Scientist: The target is an RNA polymerase sigma factor from Eubacteriales, possibly just one domain of it: MEQTVYQQLTDYLVAHQEDFYRLAFSYVKNRDAALDVVQESIVKALAKADTVRRPEYIKTWFYRILLNESMNHYRRTRRLVPLEDAAPEAADPRGDPAERLDLYDAIERLEPREQAVIRLRFFEDMKLEEIARVTSTNLNTVKSRLYKSLRKLRELTGEEC

The starting design is a 63-residue minibinder: MTAEELAEKLEAIYKAVGPENFGELLAEALTALVDALMQTDSKKTVEEMLKAYKEFFESVYRR

The two are predicted to dock like this:
Amino acid sequence: MEQTVYQQLTDYLVAHQEDFYRLAFSYVKNRDAALDVVQESIVKALAKADTVRRPEYIKTWFYRILLNESMNHYRRTRRLVPLEDAAPEAADPRGDPAERLDLYDAIERLEPREQAVIRLRFFEDMKLEEIARVTSTNLNTVKSRLYKSLRKLRELTGEEC
Amino acid sequence: MTAEELAEKLEAIYKAVGPENFGELLAEALTALVDALMQTDSKKTVEEMLKAYKEFFESVYRR
Repeated sequence: MEQTVYQQLTDYLVAHQEDFYRLAFSYVKNRDAALDVVQESIVKALAKADTVRRPEYIKTWFYRILLNESMNHYRRTRRLVPLEDAAPEAADPRGDPAERLDLYDAIERLEPREQAVIRLRFFEDMKLEEIARVTSTNLNTVKSRLYKSLRKLRELTGEEC
Repeated sequence: MTAEELAEKLEAIYKAVGPENFGELLAEALTALVDALMQTDSKKTVEEMLKAYKEFFESVYRR
């Protein structure tokens, strides 16, 4: 029984490592830092694996750990008093409104919390209620972010999706 | 198994897989860690193994 939880966790972590990296990177904007965040999240998950009561919740449970660690690392690298607002703008080196992006490039231009909602909804197939729990926000906020994020993606890609 | 033995196994995995196959390196290293964790009930030994795993990857990123 305990071996089954460890096995399922290991299989899940290996299979989704690129998704974890992309989400962490959206917060820390640094490859080495994002890799560190993923590994720290794996370590924390393994230390707490015996608290998982239902293996089907491994995905939402791990993403909560990953997002908390991403935010904690982001705050540490921004120091105690960040010169904020510059970081959200650094994600758009292409100011040309006529240029259209593929979907994956467009997602990377979103704010981190918008990227989280999009990635969790469409790449992890989470329901909005699960996303609200994972991101520690209320459901209406998740819905608003999703709507705003989809509008941004349609504009960046030129599509009606 | 001890944390030192885990660290030696992780280095052997690195030598066998190499840094170019990071996905495979992670898969093998994580499997080794989980196998080691399942062999002990000591919280101290668990913490030492998790630390060895974390330090291994911190080193890998700098190679």

Where do they meet?

Colleague: Both the structures and the binding effects come from computation, not measurement. Binder helix 2 lies against a helical, largely nonpolar target surface that includes Tyr6, Thr10, Leu13, Val14 and Leu46. Helix 3 covers the target's Gln39 and Val43 and its acidic Asp36 and Glu40. Each variant is compared with the baseline, the best design so far.

Scientist: Does A27L with Y61T cost us anything in binding to the target?

Colleague: Yes, predicted binding weakens, so neither is kept. Binder Ala27 rests against target Val14, while binder Tyr61 contacts target Leu35 and Asp36 and hydrogen-bonds to the Leu35 backbone. The variant cannot be placed reliably. Leucine may crowd its site, or threonine may fall short.

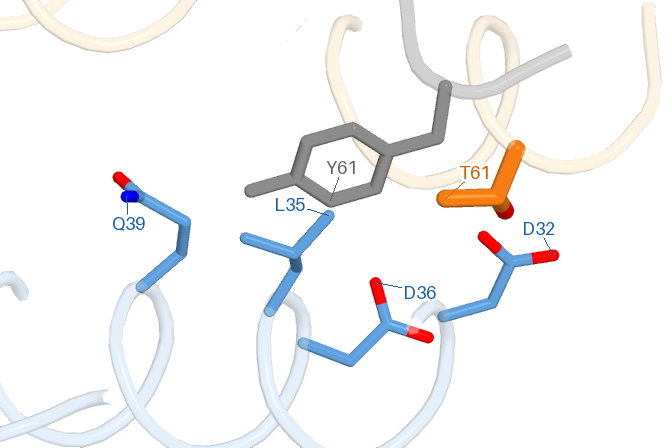
Y61T near target Leu35 and Asp36, with the old side chain gray, the new one orange and target residues blue. Here and below, any dashes link polar atoms that lie close in one sampled model; the text counts only contacts that most of the models share.

Scientist: Does F22Y with E58R compromise recognition of the target?

Colleague: No, predicted recognition improves greatly, and this becomes the baseline. Binder Tyr22 keeps the contact with target Leu35, and its hydroxyl adds a hydrogen bond to target Gln39. Position 58 only grazes target Asp36, and now Glu40 too, but a positive charge probably suits those acids better. Either mutation could be responsible.

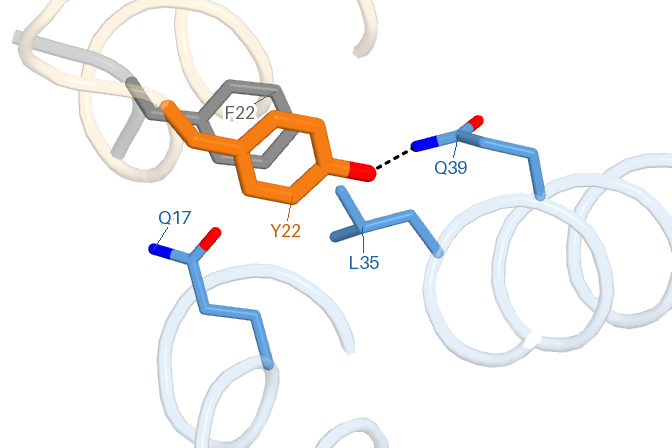
F22Y with target Gln17, Leu35 and Gln39.

Scientist: Judge the D41N, F57M and Y61R variant: does binding drop?

Colleague: No, it is predicted to climb, and all three carry forward. Binder Arg61 still touches target Leu35 and forms salt bridges with Asp32 and Asp36, plausibly outweighing repulsion from target Arg31. Binder Met57 lies against target Gln39 as phenylalanine did, and loop position 41 has no lasting contact either way. The gain comes despite binder Tyr22 losing its hydrogen bond.

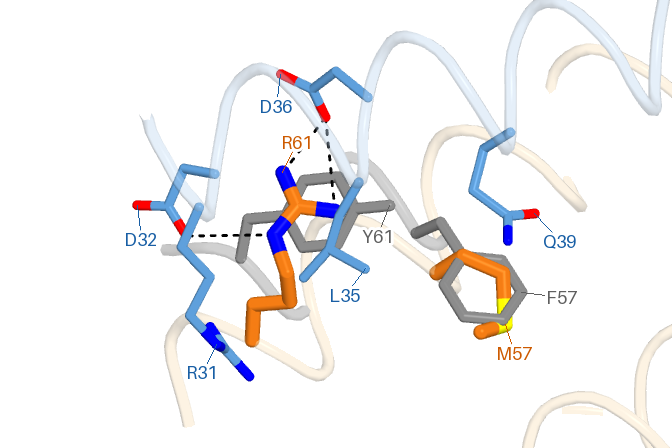
Y61R and F57M with target Arg31, Asp32, Asp36 and Gln39.

Scientist: Is binding worse or better with G23T, L30R and R58K?

Colleague: Far worse in the prediction, so the baseline stays. Binder Leu30 sits against target Thr10 and Leu13, whereas Arg30 pairs with target Asp36 and Glu40 in a different binding arrangement. Binder Lys58 lacks the bridge that the baseline's Arg58 makes to target Asp36, and position 23 loses its faint contact with target Gln17. A charge at 30 probably fits the original site poorly.

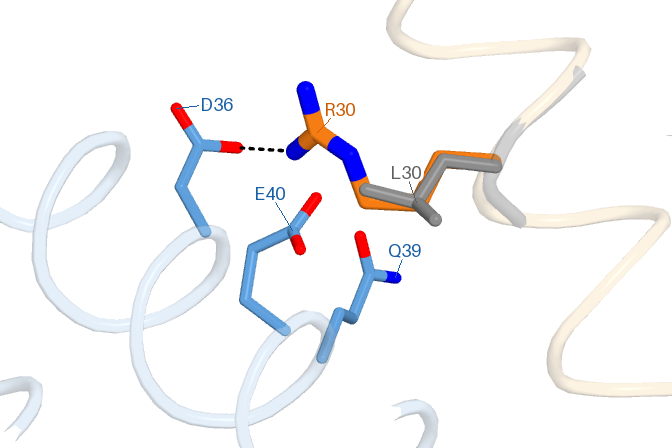
L30R with target Asp36, Gln39 and Glu40, the old binder overlaid on the new pose.

Scientist: Does L37A cost us any binding?

Colleague: Yes, a great deal of predicted binding, so leucine stays. Binder Leu37 reaches target Leu46, and alanine cannot. Binder Val34 and Leu50 pick up contacts with target Thr10 and Leu46, respectively, but these apparently cannot replace the missing nonpolar bulk.

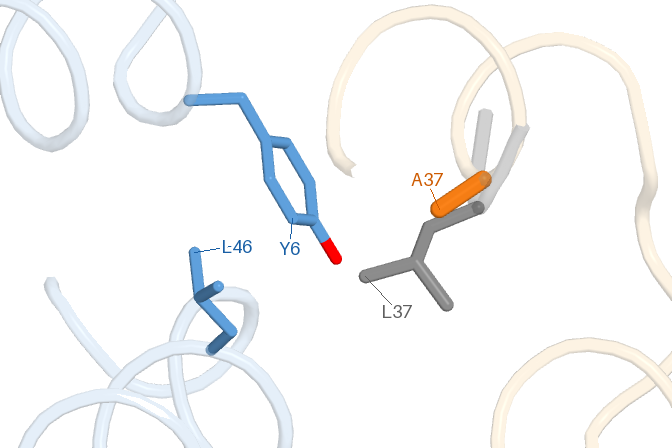
L37A with target Tyr6 and Leu46.

Scientist: Does L26F compromise recognition?

Colleague: No, modelled recognition improves, and Phe26 joins the baseline. Leucine here contacts only target Gln17, while the ring also reaches Leu13, Val14, Gln39 and Ile42. It seems to fill space between the target's helices that leucine leaves open.

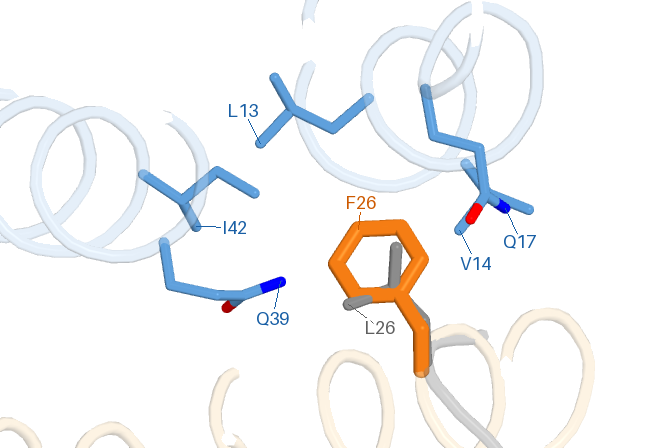
L26F with target Leu13, Val14, Gln17, Gln39 and Ile42.

Scientist: Judge the L30Y variant: does binding drop?

Colleague: Yes, computed binding drops sharply, and leucine stays. Tyrosine retains target Thr10 and Leu13, hydrogen-bonds to Thr10 and adds Ile42 and Leu46, while binder Val34 loses target Leu46. The contacts don't explain so large a drop; the site may be too tight for a ring with a polar tip.

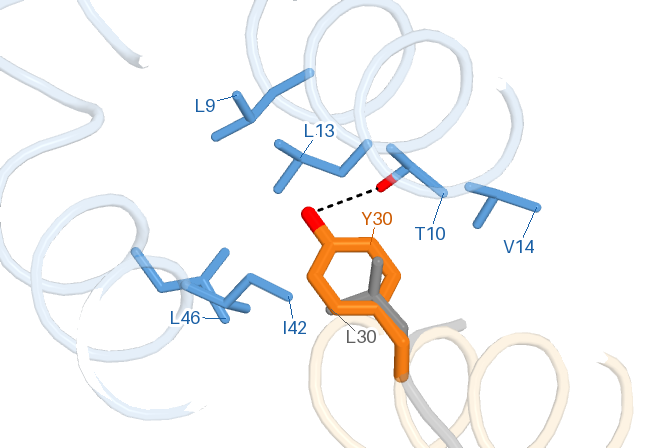
L30Y with target Thr10, Leu13, Ile42 and Leu46.

Scientist: Is binding worse or better with F26V?

Colleague: Worse, by prediction, so phenylalanine remains. Valine reaches only target Gln17, giving up the ring's other partners. Contacts elsewhere go too, including binder Arg61's bridge to target Asp32. This supports the idea that position 26 needs reach as well as nonpolar character.

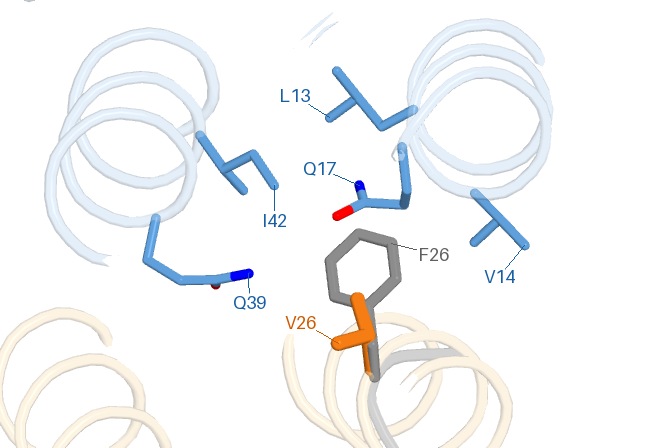
F26V with target Leu13, Val14, Gln17, Gln39 and Ile42.

Scientist: Do M38E, Y53A and K54L cost us anything in binding?

Colleague: Yes, the predicted loss is large, and none is kept. Binder Tyr53 hydrogen-bonds to target Gln39 and leans on Val43, while alanine does neither. Binder Leu54 touches target Glu40 but cannot form lysine's salt bridge. Binder Glu38 keeps target Tyr6 and trades Gln3 for a hydrogen bond to Thr4. New polar contacts elsewhere apparently don't compensate, and the blame can't be divided here.

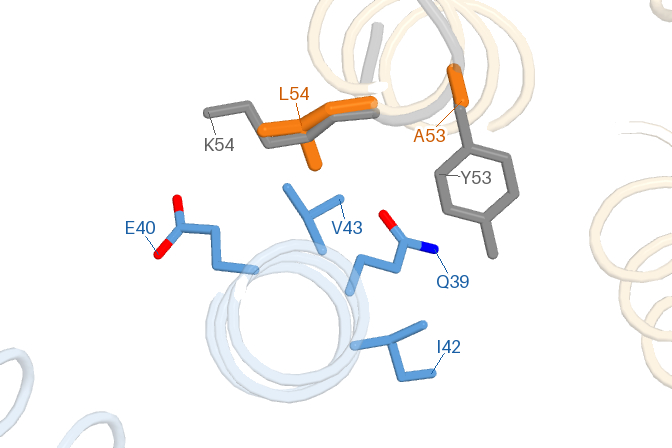
K54L and Y53A with target Gln39, Glu40 and Val43.

Scientist: Does R58Y compromise recognition?

Colleague: No, predicted recognition is about the same, and the baseline keeps Arg58. Tyrosine rests against target Asp36 in place of the salt bridge. Binder Arg62 takes over that bridge, which may cushion the change, although binder Lys54 loses its pairing with target Glu40.

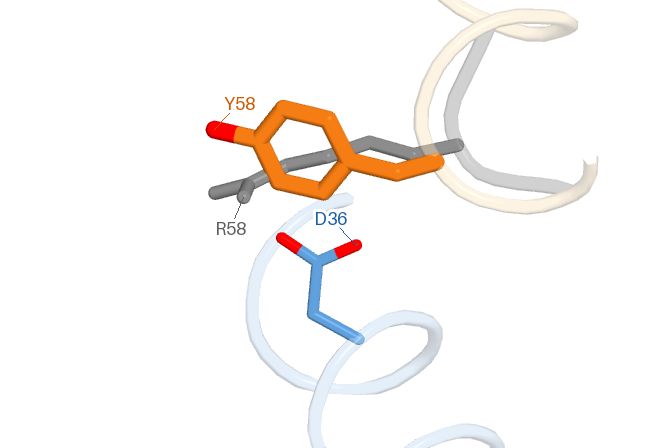
R58Y with target Asp36.

Scientist: Judge the Y53M variant: does binding drop?

Colleague: Yes, it is expected to drop steeply, so tyrosine stays. Methionine holds neither the hydrogen bond to target Gln39 nor the contact with Val43. Binder Phe26 also loses target Leu13, Val14 and Gln39. Phe26 loses contacts in the Y53A variant too, so Tyr53 may help seat that ring.

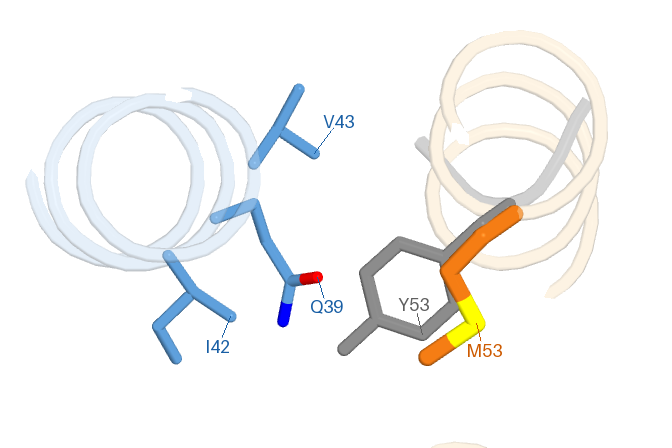
Y53M with target Gln39, Ile42 and Val43.

Scientist: Is binding worse or better with Y22M, V34W and L37V?

Colleague: Far worse as modelled, with no dependable placement, so none carries forward. In the baseline, binder Tyr22 meets target Leu35, Val34 meets target Tyr6 and Leu46, and Leu37 shares that Leu46. Tryptophan may overfill this patch while valine at 37 underfills it, echoing L37A.

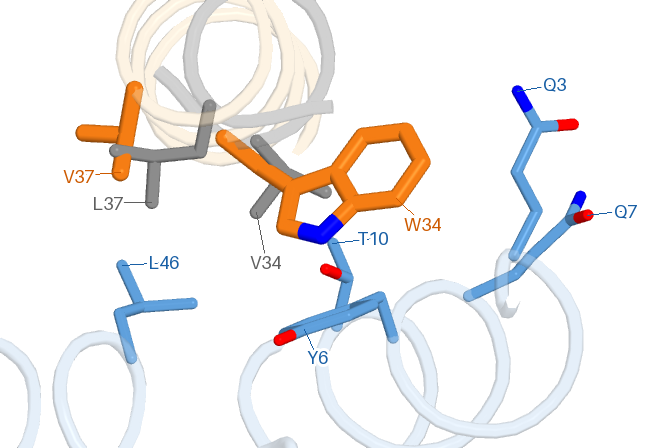
V34W and L37V with target Tyr6, Thr10 and Leu46.

Scientist: Does L33R with K54Y cost us any binding?

Colleague: Yes, predicted binding falls a long way, and the baseline stands. Binder Leu33 covers target Leu46, and binder Lys54 bridges to target Glu40 and touches Val43. The variant's contacts are uncertain, but it puts a charge at a nonpolar site and removes one beside an acid, and either could hurt.

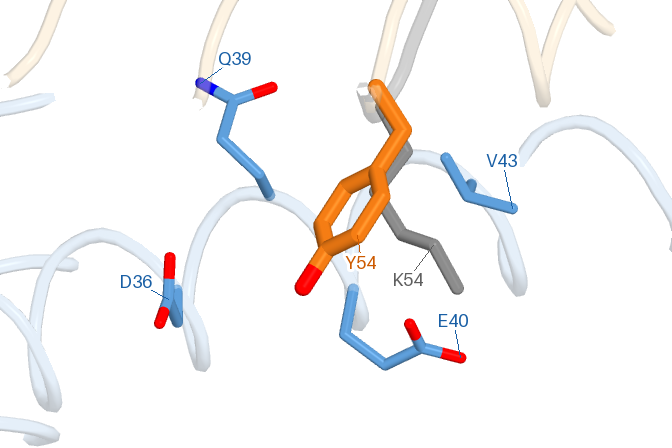
K54Y with target Gln39, Glu40 and Val43, the variant overlaid on the earlier design's pose.

Scientist: Do K54L, M57F and R61Y compromise recognition?

Colleague: Yes, severely in the prediction, and they are set aside. No trustworthy arrangement emerges. Binder Lys54 and Arg61 supply salt bridges to target Glu40, Asp32 and Asp36, which neutral replacements cannot make. Phe57 and Tyr61 both sit at the starting interface, so losing the two positive charges together may be the trouble.

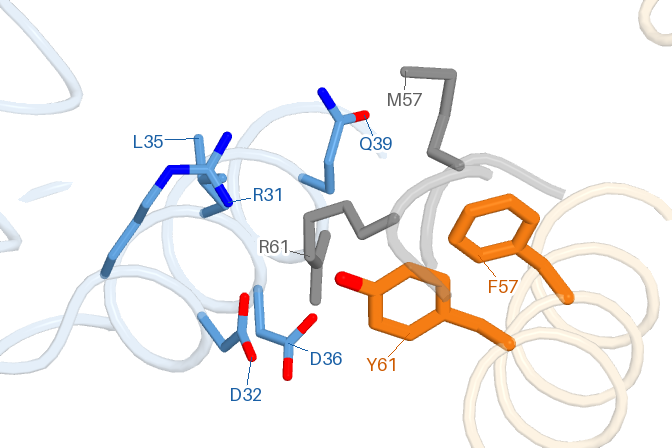
R61Y and M57F with target Asp32, Asp36 and Gln39, the variant overlaid on the earlier design's pose.

Scientist: Judge the L50A, K54Y and R58H variant: does binding drop?

Colleague: Yes, computed binding drops, and the baseline is unchanged. Binder Leu50 spans target Val43, Leu46 and Ala47, whereas alanine reaches only Val43. Binder Tyr54 and His58 make hydrogen bonds to target Glu40 and Asp36, respectively, in place of salt bridges. Thinner packing and lost charge pairing could both contribute.

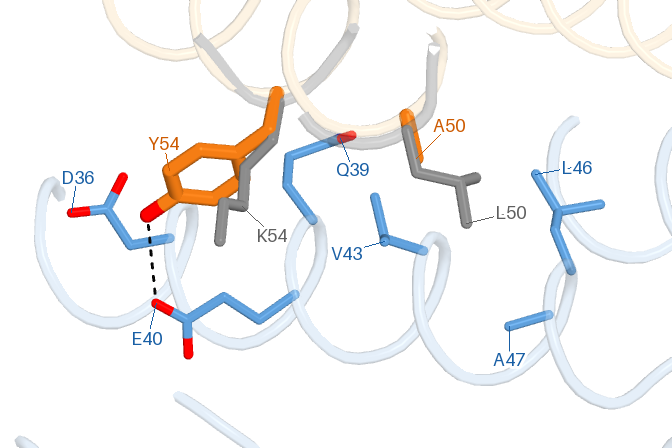
K54Y and L50A with target Glu40, Val43, Leu46 and Ala47.

Scientist: Is binding worse or better with F26A, L37F and R61A?

Colleague: Predicted to be much worse, so none is kept. The alanines remove binder Phe26's broad contact around target Leu13 and Ile42, and binder Arg61's bridges to target Asp32 and Asp36. A ring at 37 may also fit poorly against target Leu46, but the complex is too uncertain to tell.

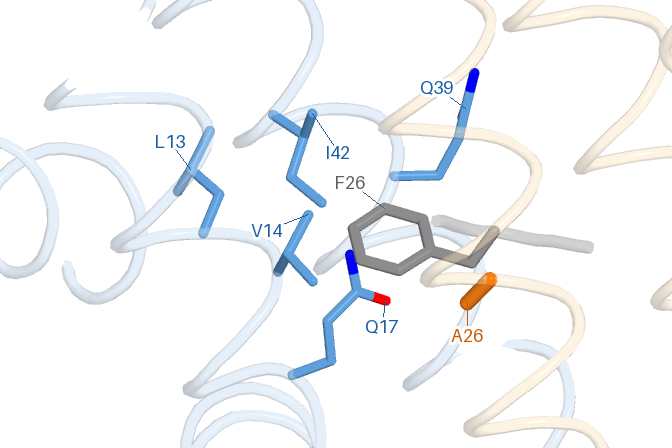
F26A with target Leu13, Val14, Gln17, Gln39 and Ile42.

Scientist: Do F26E, L50F and R58K cost us anything in binding?

Colleague: Yes, the expected cost is heavy, and the baseline stays. The binder finds no convincing position. Glutamate would bring a charge to where the ring meets target Leu13, Val14 and Ile42, a likely penalty. Binder Phe50 might crowd target Val43, Leu46 and Ala47, while Lys58 at least preserves the charge that pairs with target Asp36.

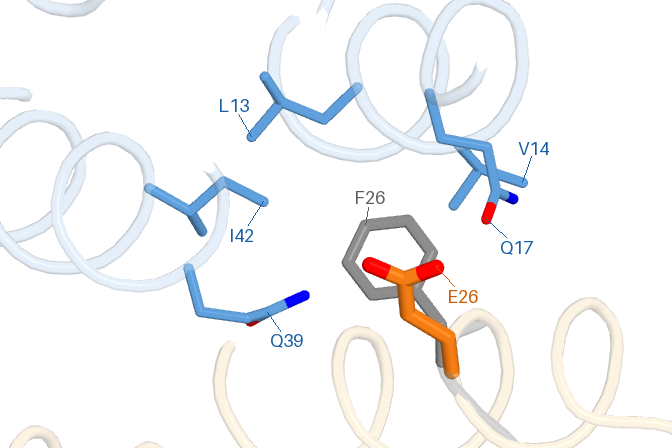
F26E with target Leu13, Val14 and Ile42, the variant overlaid on the earlier design's pose.

Scientist: Which design ranks best overall?

Colleague: The one carrying F22Y, L26F, D41N, F57M, E58R and Y61R. It has a confidently modelled interface and is predicted to bind far better than the start.

Its sequence is: MTAEELAEKLEAIYKAVGPENYGELFAEALTALVDALMQTNSKKTVEEMLKAYKEFMRSVRRR

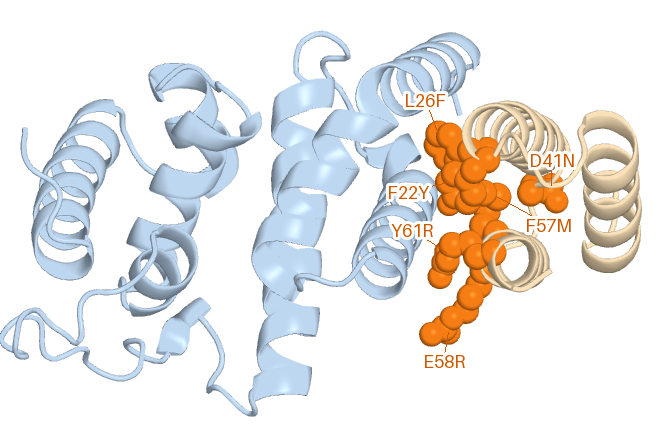
The whole final complex, with the target pale blue, the binder pale orange and side chains that differ from the start as orange spheres.

Scientist: So what does this target want from a binder?

Colleague: The predictions favor a closely fitted nonpolar core. On binder helix 2, that means phenylalanine at 26 spanning the target's helices, leucine at 30 against target Thr10 and Leu13, and Leu33, Val34 and Leu37 around target Leu46. On helix 3, they favor Leu50 over target Val43 and tyrosine at 53 hydrogen-bonding to target Gln39. Positive side chains at 54, 58 and 61 complement target Asp32, Asp36 and Glu40, though 58 also tolerates tyrosine.

They disfavor shrinking 26 or 37, tyrosine at 30 and methionine at 53. Less directly, since those mutations come in groups, they argue against putting charges in the core or stripping several positive charges from the face that meets the target's acids.